The target was a DNA-binding helix-turn-helix protein from Bacillota.

Target sequence: MLREALRQNLKKFRKEAHFSQEQIARQLGVNRATYTYYETGKTTPSVEDLYLLSQLYGRAMEEFFQ

Starting binder sequence: MSTVEIQVKALKTMSEEQKNKFLAYQIESLKDKKEREKFLRELEEAAKKNPEVAKDTREFAKELDKNPKKAIEILKKILEKILKSQ

Predicted complex (target, then binder):
Amino acid sequence: MLREALRQNLKKFRKEAHFSQEQIARQLGVNRATYTYYETGKTTPSVEDLYLLSQLYGRAMEEFFQ
Amino acid sequence: MSTVEIQVKALKTMSEEQKNKFLAYQIESLKDKKEREKFLRELEEAAKKNPEVAKDTREFAKELDKNPKKAIEILKKILEKILKSQ
Repeated sequence: MLREALRQNLKKFRKEAHFSQEQIARQLGVNRATYTYYETGKTTPSVEDLYLLSQLYGRAMEEFFQ
Repeated sequence: MSTVEIQVKALKTMSEEQKNKFLAYQIESLKDKKEREKFLRELEEAAKKNPEVAKDTREFAKELDKNPKKAIEILKKILEKILKSQ
């Protein structure tokens, strides 16, 4: 349930912020495949990466889990 | 920022339910051995700056594998004590 909410919100917030997966991967310092895995749930982002994503997307951390 | 600093900042605006979900996420991430070792070092550094959490930090490390639900409660206590001291 937490991972399902996280996957859905990562994709939603990225699209709402008008970023491509490539742009976000570059900002995080990961390859695009790794970021794609965050959105599919194959790989779980660290809290540090999630914080960076919250800043990039303009979201509070708790929104990822709602 | 360290993961501990990020967590203390994030807790400022969270309900109890949100805190539990957020910290459950953190405990899950510590199944990765490298993340676990990094986080425990960061907690140890935080305990140096906030001696009031030193005992809780040792208890957290002890309980992390044995009782994840208890580990969540201990971590919440640690972070709230750090937040209160700021």

All structures and effects on binding here came from prediction, and none was measured.

## Variant 1: binder positions 2 and 42

For p.Ser2Ala with p.Glu42Lys, the prediction was far worse than for the starting design, which remained the reference. The binder's Ser2, in the opening loop, had grazed target Glu48, and its Glu42, in helix 3, had sat near that same negative charge. Lysine might have relieved the repulsion, but the variant could not be placed reliably on the target, and neither swap could be blamed individually.

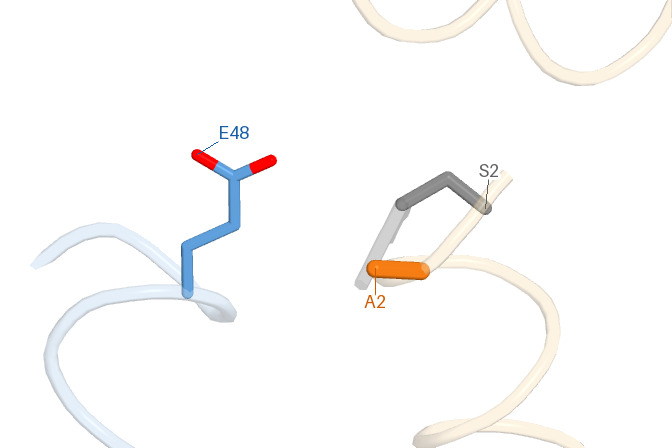
p.Ser2Ala near target Glu48, overlaid on the earlier design's pose, with the old side chain gray, the new one orange and target residues blue. In every panel, a dashed line is a polar contact in that particular model; the text counts only contacts that most of the models share.

## Variant 2: binder positions 9 and 52

With p.Lys9Glu and p.Glu52Gln, the binder was expected to bind about as tightly as the reference. Glutamate at position 9 in helix 1 lost the lysine's hydrogen bond to target Tyr51, while position 52 in helix 4 made no lasting contact either way. The bond therefore seemed dispensable. Neither swap was kept.

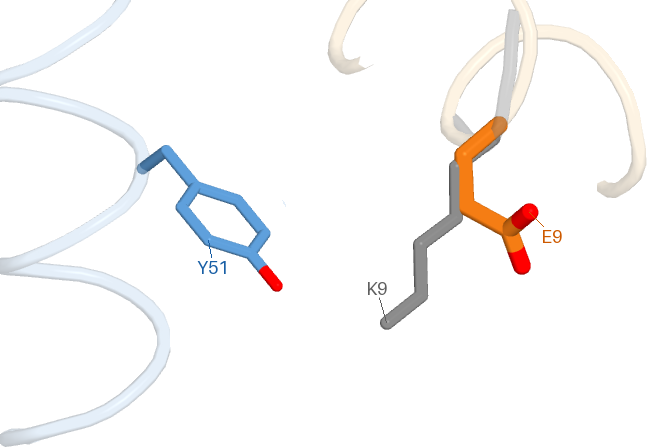
p.Lys9Glu beside target Tyr51.

## Variant 3: binder position 7

With p.Gln7Leu introduced, the predicted affinity rose. Glutamine in helix 1 had only brushed target Val47, whereas leucine packed against it, and the binder's Gln26 gained contact with it too. A nonpolar side chain probably covered the valine better than a polar amide. This variant became the reference.

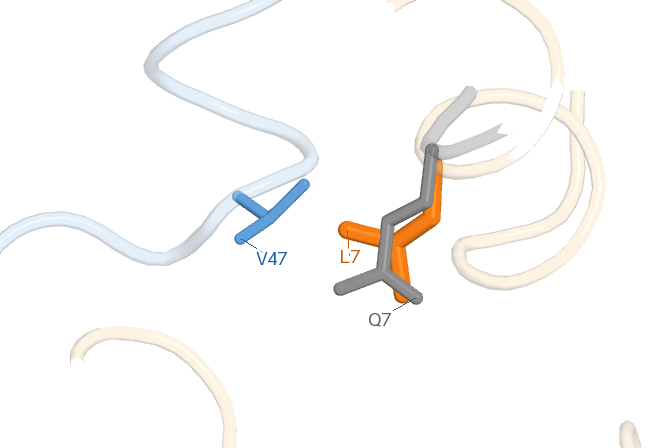
p.Gln7Leu beside target Val47.

## Variant 4: binder position 3

Against the reference, p.Thr3Arg came out far worse in the prediction and was dropped. Threonine in helix 1 had rested on target Val47 and hydrogen-bonded to target Glu48. With arginine, no dependable binding arrangement emerged. Although its charge complemented the glutamate, it may have been too long for a spot that suited a small, branched residue.

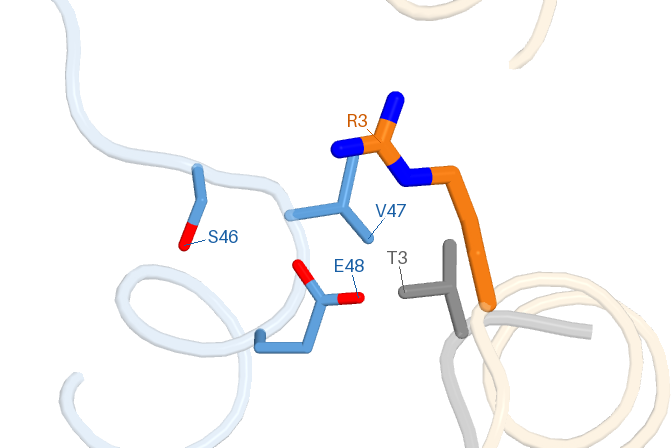
p.Thr3Arg with target Ser46, Val47 and Glu48.

## Variant 5: binder positions 6 and 7

With p.Ile6Ala and p.Leu7Ile, the binder was expected to bind far less tightly, and both were discarded. In helix 1, Ile6 had lain against target Val47, Glu48 and Tyr51, and Leu7 against target Val47. The variant's position on the target was uncertain. Shrinking one side chain and moving the other's branch point plausibly disrupted this packing, though their shares could not be separated.

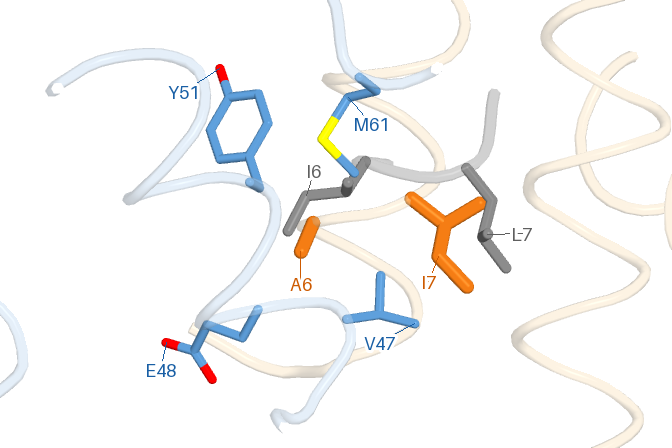
p.Ile6Ala and p.Leu7Ile with target Val47, Glu48, Tyr51 and Met61.

## Variant 6: binder position 21

With p.Lys21Ile introduced, the predicted affinity fell, so lysine stayed. In helix 2, lysine had leaned on target Leu2, and isoleucine touched both that residue and target Phe65. The added nonpolar contact did not explain the decline.

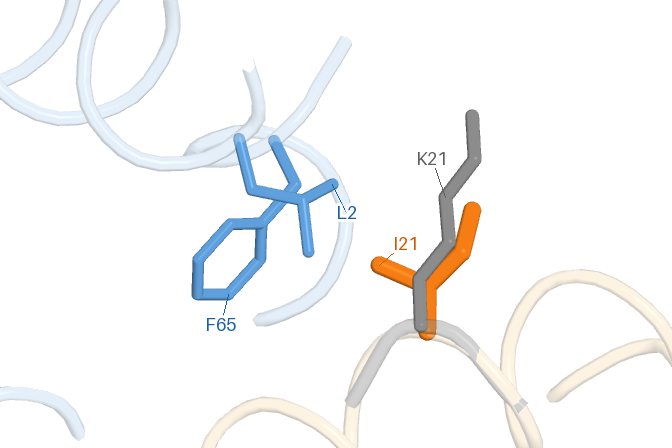
p.Lys21Ile with target Leu2 and Phe65.

## Variant 7: binder position 35

The prediction for p.Glu35Arg was better than for the reference. Glutamate in helix 3 had made no lasting contact with the target. Arginine reached a target loop, hydrogen-bonding to the backbone of Thr44 and lying against Ser46. Its length and ability to donate hydrogen bonds probably suited the exposed backbone there. The swap was carried forward.

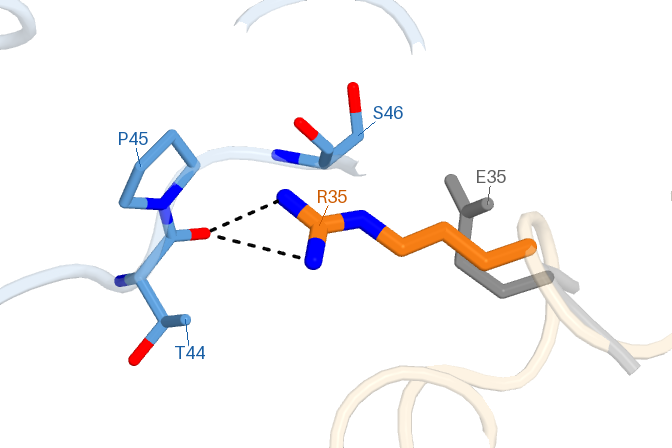
p.Glu35Arg with target Thr44, Pro45 and Ser46.

## Variant 8: binder position 25

With p.Tyr25Ile, the binder was expected to bind far less tightly, and the reference stood. Tyrosine in helix 2 had contacted target Leu6, Thr44, Val47, Leu50 and Phe65 and hydrogen-bonded to the backbone of target Pro45. Of these, isoleucine retained only Thr44 and Phe65.

The binder's Arg35 traded its backbone bond for a salt bridge to target Glu48, while its Thr3 and Gln18 lost contact with target Val47 and Glu62, respectively. With these neighbors, the smaller side chain apparently fitted poorly.

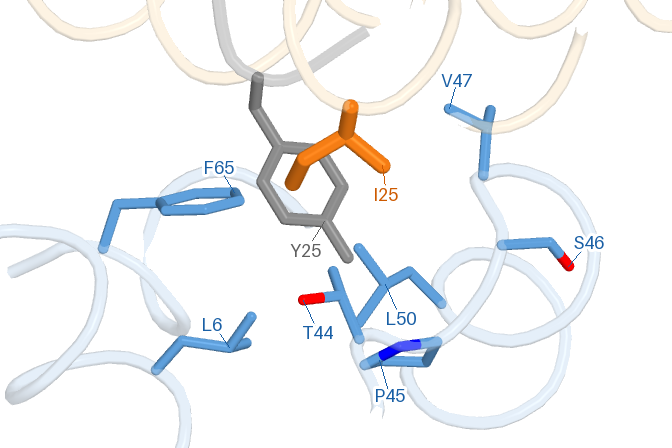
p.Tyr25Ile with target Leu6, Thr44, Pro45, Val47, Leu50 and Phe65.

## Variant 9: binder position 69

With p.Lys69Glu introduced, the predicted affinity held roughly steady. Neither residue at this helix 5 position engaged the target, which was probably why reversing the charge mattered little. The swap was not kept.

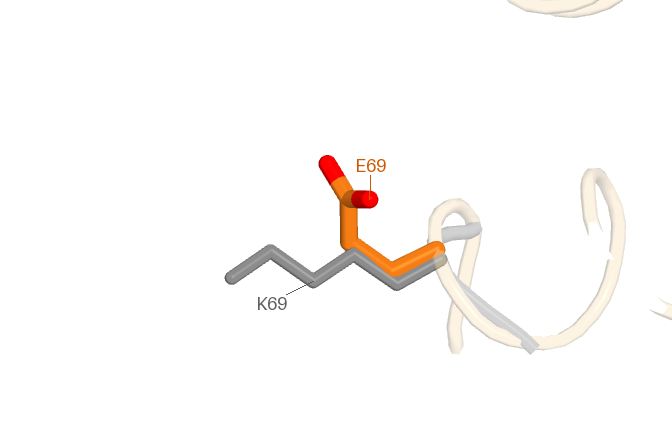
p.Lys69Glu, with no target residue close enough to draw.

## Variant 10: binder position 50

In the prediction, p.Asn50Tyr was about equivalent to the reference and was not adopted. Asparagine in this loop had no persistent contact with the target, and the larger aromatic ring found none either.

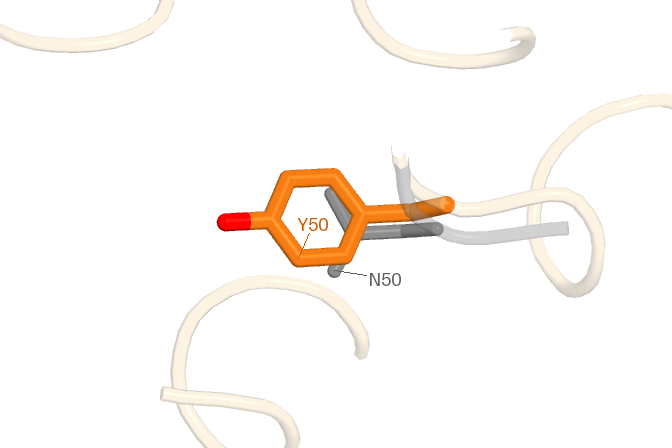
p.Asn50Tyr, with no target residue near enough to show.

## Variant 11: binder position 22

With p.Phe22Lys, the binder was expected to bind far less tightly, so the swap was dropped. Phenylalanine in helix 2 had sat against target Val47, Met61 and Phe65. The lysine variant had no trustworthy placement, probably because burying a charge among these nonpolar side chains was costly.

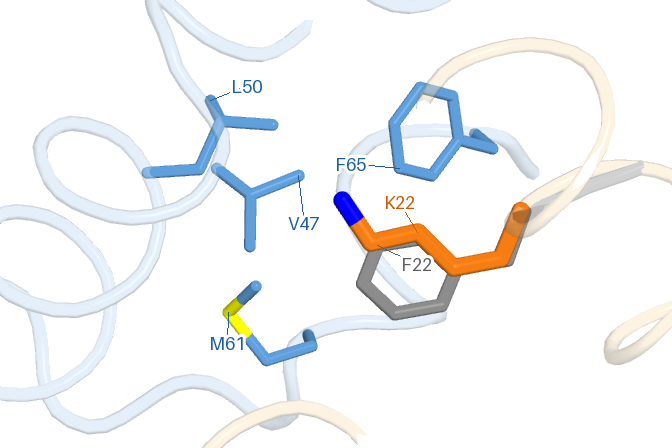
p.Phe22Lys overlaid on the earlier design's pose, with target Val47, Leu50, Met61 and Phe65.

## Variant 12: binder position 21

With p.Lys21Tyr introduced, the predicted affinity fell sharply, and lysine again stayed. Tyrosine kept the contact with target Leu2 and added target Arg3 and Phe65, and the binder's Glu17 also reached that leucine. However, the binder's Ala10, Gln18 and Tyr25 lost contact with target Met61, Glu62 and Leu6, respectively. Together with the isoleucine result, this suggested that the site preferred a flexible, charged side chain to a stiffer, less polar one.

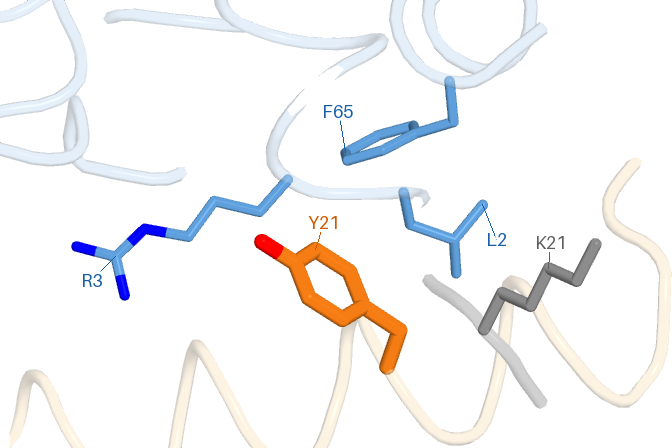
p.Lys21Tyr with target Leu2, Arg3 and Phe65.

## Variant 13: binder positions 11 and 50

The pair p.Leu11Phe and p.Asn50Tyr was predicted to be about level with the reference. Neither position 11 in helix 1 nor position 50 in its loop engaged the target before or after. The binder's Leu7 slipped off target Val47 and its Ala10 off target Met61, with little apparent cost. Neither swap was kept.

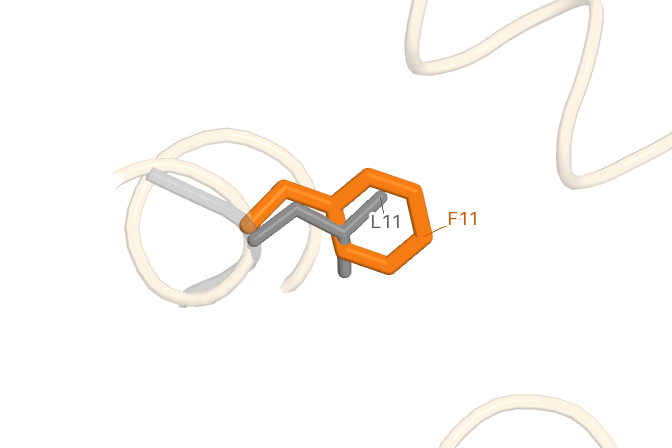
p.Leu11Phe, with no target residue close enough to draw.

## Variant 14: binder positions 25 and 55

With p.Tyr25Ile and p.Lys55Gly, the binder was expected to bind far less tightly, and both were discarded. Isoleucine touched target Thr44, Val47 and Phe65 but lost the tyrosine's contacts with target Leu6, Pro45 and Leu50. Position 55 in helix 4 made no steady contact either way. The result resembled p.Tyr25Ile alone, so that swap probably accounted for the loss.

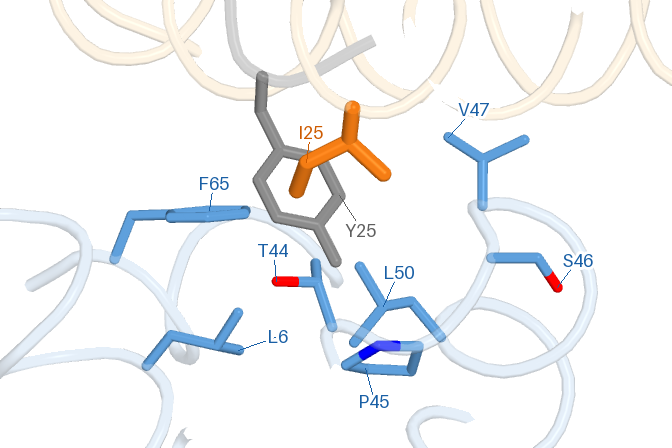
p.Tyr25Ile with target Leu6, Thr44, Pro45, Val47, Leu50 and Phe65.

## Variant 15: binder positions 13 and 25

With p.Thr13Gly and p.Tyr25Ile introduced, the predicted affinity fell, and the reference was unchanged. Glycine in helix 1 gave up the threonine's hydrogen bond to target Glu62, and isoleucine again kept only target Thr44 and Phe65. The binder's neighboring Met14 gained contact with target Met61 and Phe65, which might explain why the decline was milder than with p.Tyr25Ile alone.

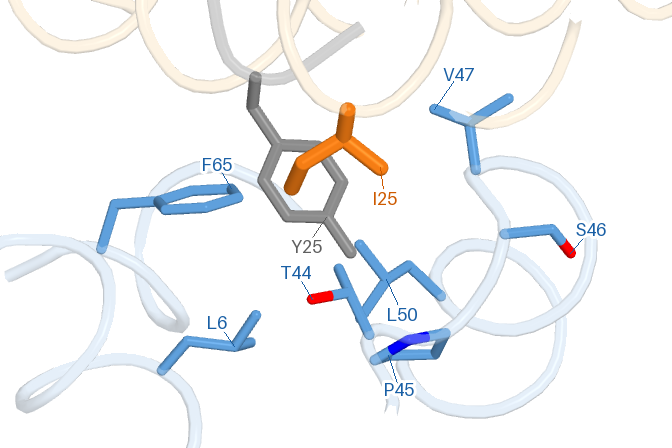
p.Tyr25Ile with target Leu6, Thr44, Pro45, Val47, Leu50 and Phe65.

## Variant 16: binder positions 22 and 25

For p.Phe22Leu with p.Tyr25Ile, the prediction was better than for the reference, and both were carried forward. Leucine preserved the phenylalanine's contacts with target Val47, Met61 and Phe65, while isoleucine touched target Thr44, Ser46 and Phe65. The binder's Ile6 gained target Met61, and its Met14 gained target Met61 and Phe65, although its Arg35 lost the backbone bond to target Thr44.

Since p.Tyr25Ile alone had been far worse in the prediction, Leu22 made the difference in this background. Shrinking both aromatics, about a helical turn apart, may have let the surrounding side chains settle closer to the target. p.Phe22Leu was never tried alone.

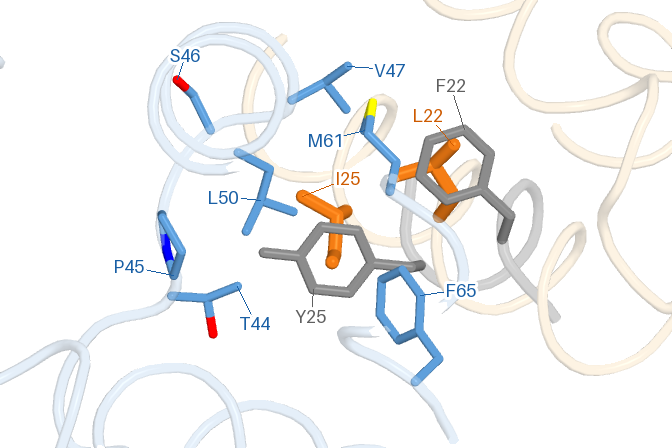
p.Phe22Leu and p.Tyr25Ile with target Thr44, Ser46, Val47, Met61 and Phe65.

## Variant 17: binder position 18

With p.Gln18Leu, the binder was expected to bind less tightly, so glutamine stayed. In helix 2 it had only skimmed target Glu62, Phe65 and Gln66. Leucine pressed against target Leu2, Glu62 and Phe65, but the binder's Met14 lost that phenylalanine. Leucine may have displaced a useful neighbor while putting a nonpolar group against a charge.

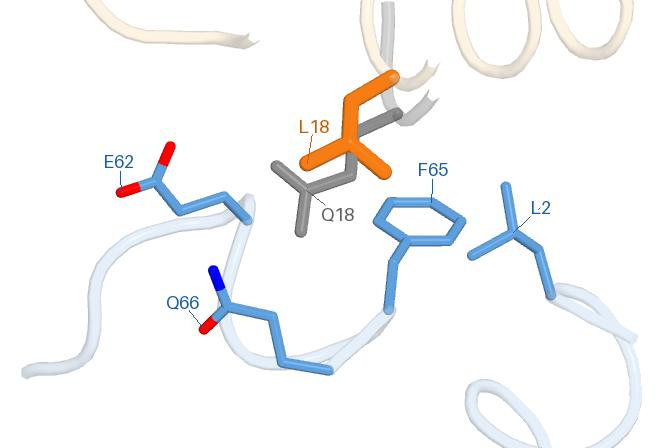
p.Gln18Leu with target Leu2, Glu62, Phe65 and Gln66.

## Variant 18: binder positions 26 and 57

With p.Gln26Glu and p.Thr57Ala introduced, the predicted affinity rose, and this variant became the reference. Glutamate in helix 2 kept the glutamine's packing against target Val47 and added a hydrogen bond to its backbone. That valine began a helix, where free backbone NH groups tend to suit a carboxylate. Position 57 in helix 4 made no lasting contact either way.

The binder's Ile25 gained target Leu2 and Leu6, while its Thr3 and Thr13 lost hydrogen bonds to target Glu48 and Glu62, respectively. The new backbone bond was a plausible contributor, but neither swap was tested alone.

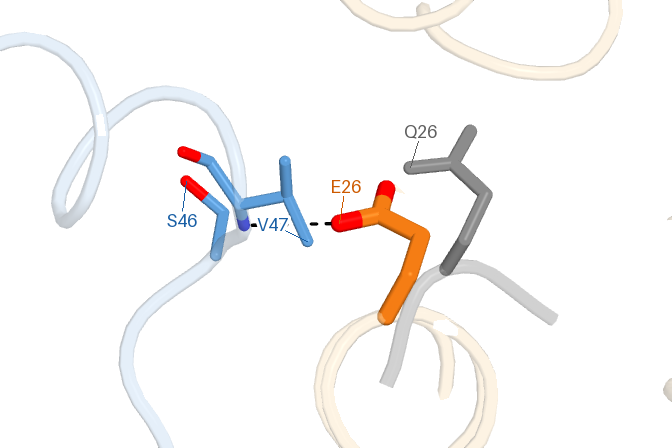
p.Gln26Glu with target Ser46 and Val47.

## Variant 19: binder positions 13 and 26

Compared with the reference, p.Thr13Gly with p.Glu26Gln was predicted to be worse, and neither was kept. Glutamine still lay against target Val47 but lost the backbone bond. Position 13 went from no lasting contact to grazing target Glu62. The binder's Ile6 also lost target Val47 and Met61, though its Thr3 regained the bond to target Glu48. This fitted a useful role for Glu26, but glycine could also have loosened helix 1.

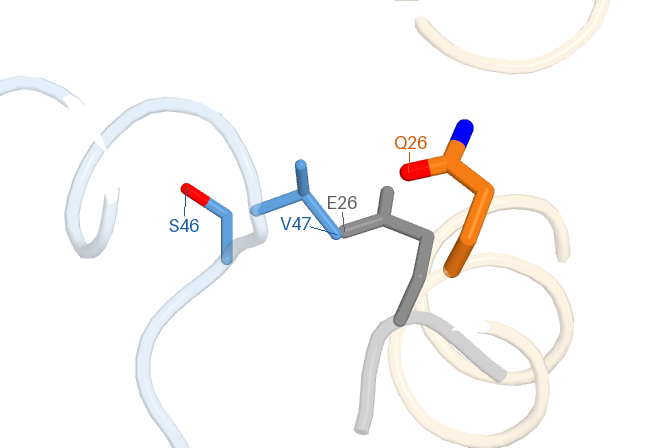
p.Glu26Gln with target Ser46 and Val47.

## The resulting design

Variant 18 was the best overall, carrying p.Gln7Leu, p.Phe22Leu, p.Tyr25Ile, p.Gln26Glu, p.Glu35Arg and p.Thr57Ala. It was predicted to bind far better than the starting design, with a confidently modelled interface.

Final binder sequence: MSTVEILVKALKTMSEEQKNKLLAIEIESLKDKKRREKFLRELEEAAKKNPEVAKDAREFAKELDKNPKKAIEILKKILEKILKSQ

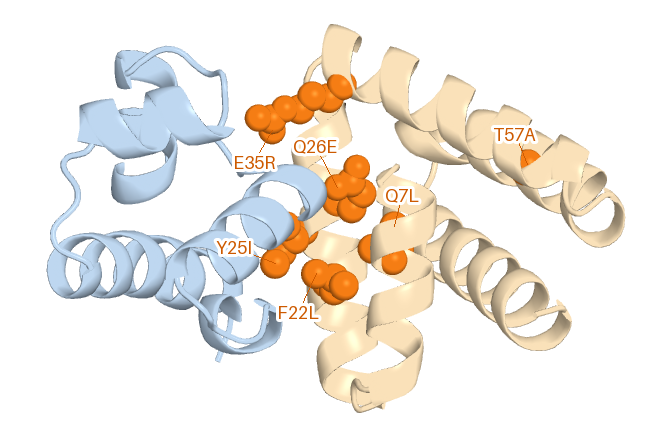
The whole final complex, with the target pale blue, the binder pale orange and side chains that differ from the start as orange spheres.

## What the predictions favored

The predictions favored closely fitted nonpolar side chains over the target's hydrophobic surface. Binder Thr3, Ile6, Leu7 and Leu22 surrounded target Val47, with binder Ile6 also reaching target Tyr51 and Met61. Binder Met14 covered target Met61 and Phe65, and binder Ile25 met target Leu2, Leu6, Leu50 and Phe65. Ile25 was favored only alongside Leu22, so these positions were best chosen together.

Around this surface, the predictions favored polar partners. In the final model, binder Glu26 bonded to the backbone of target Val47. Binder Arg35 hydrogen-bonded to target Tyr38 and the Thr44 backbone and formed a salt bridge with target Asp49, while binder Lys38 paired with target Glu48.

The changes to avoid, by these predictions, were arginine at binder position 3, lysine at 22, and the paired swaps tried at 6 and 7 and at 2 and 42. Less polar replacements for binder Gln18 or Lys21 were also disfavored despite adding contacts, while swaps confined to positions away from the target made little predicted difference.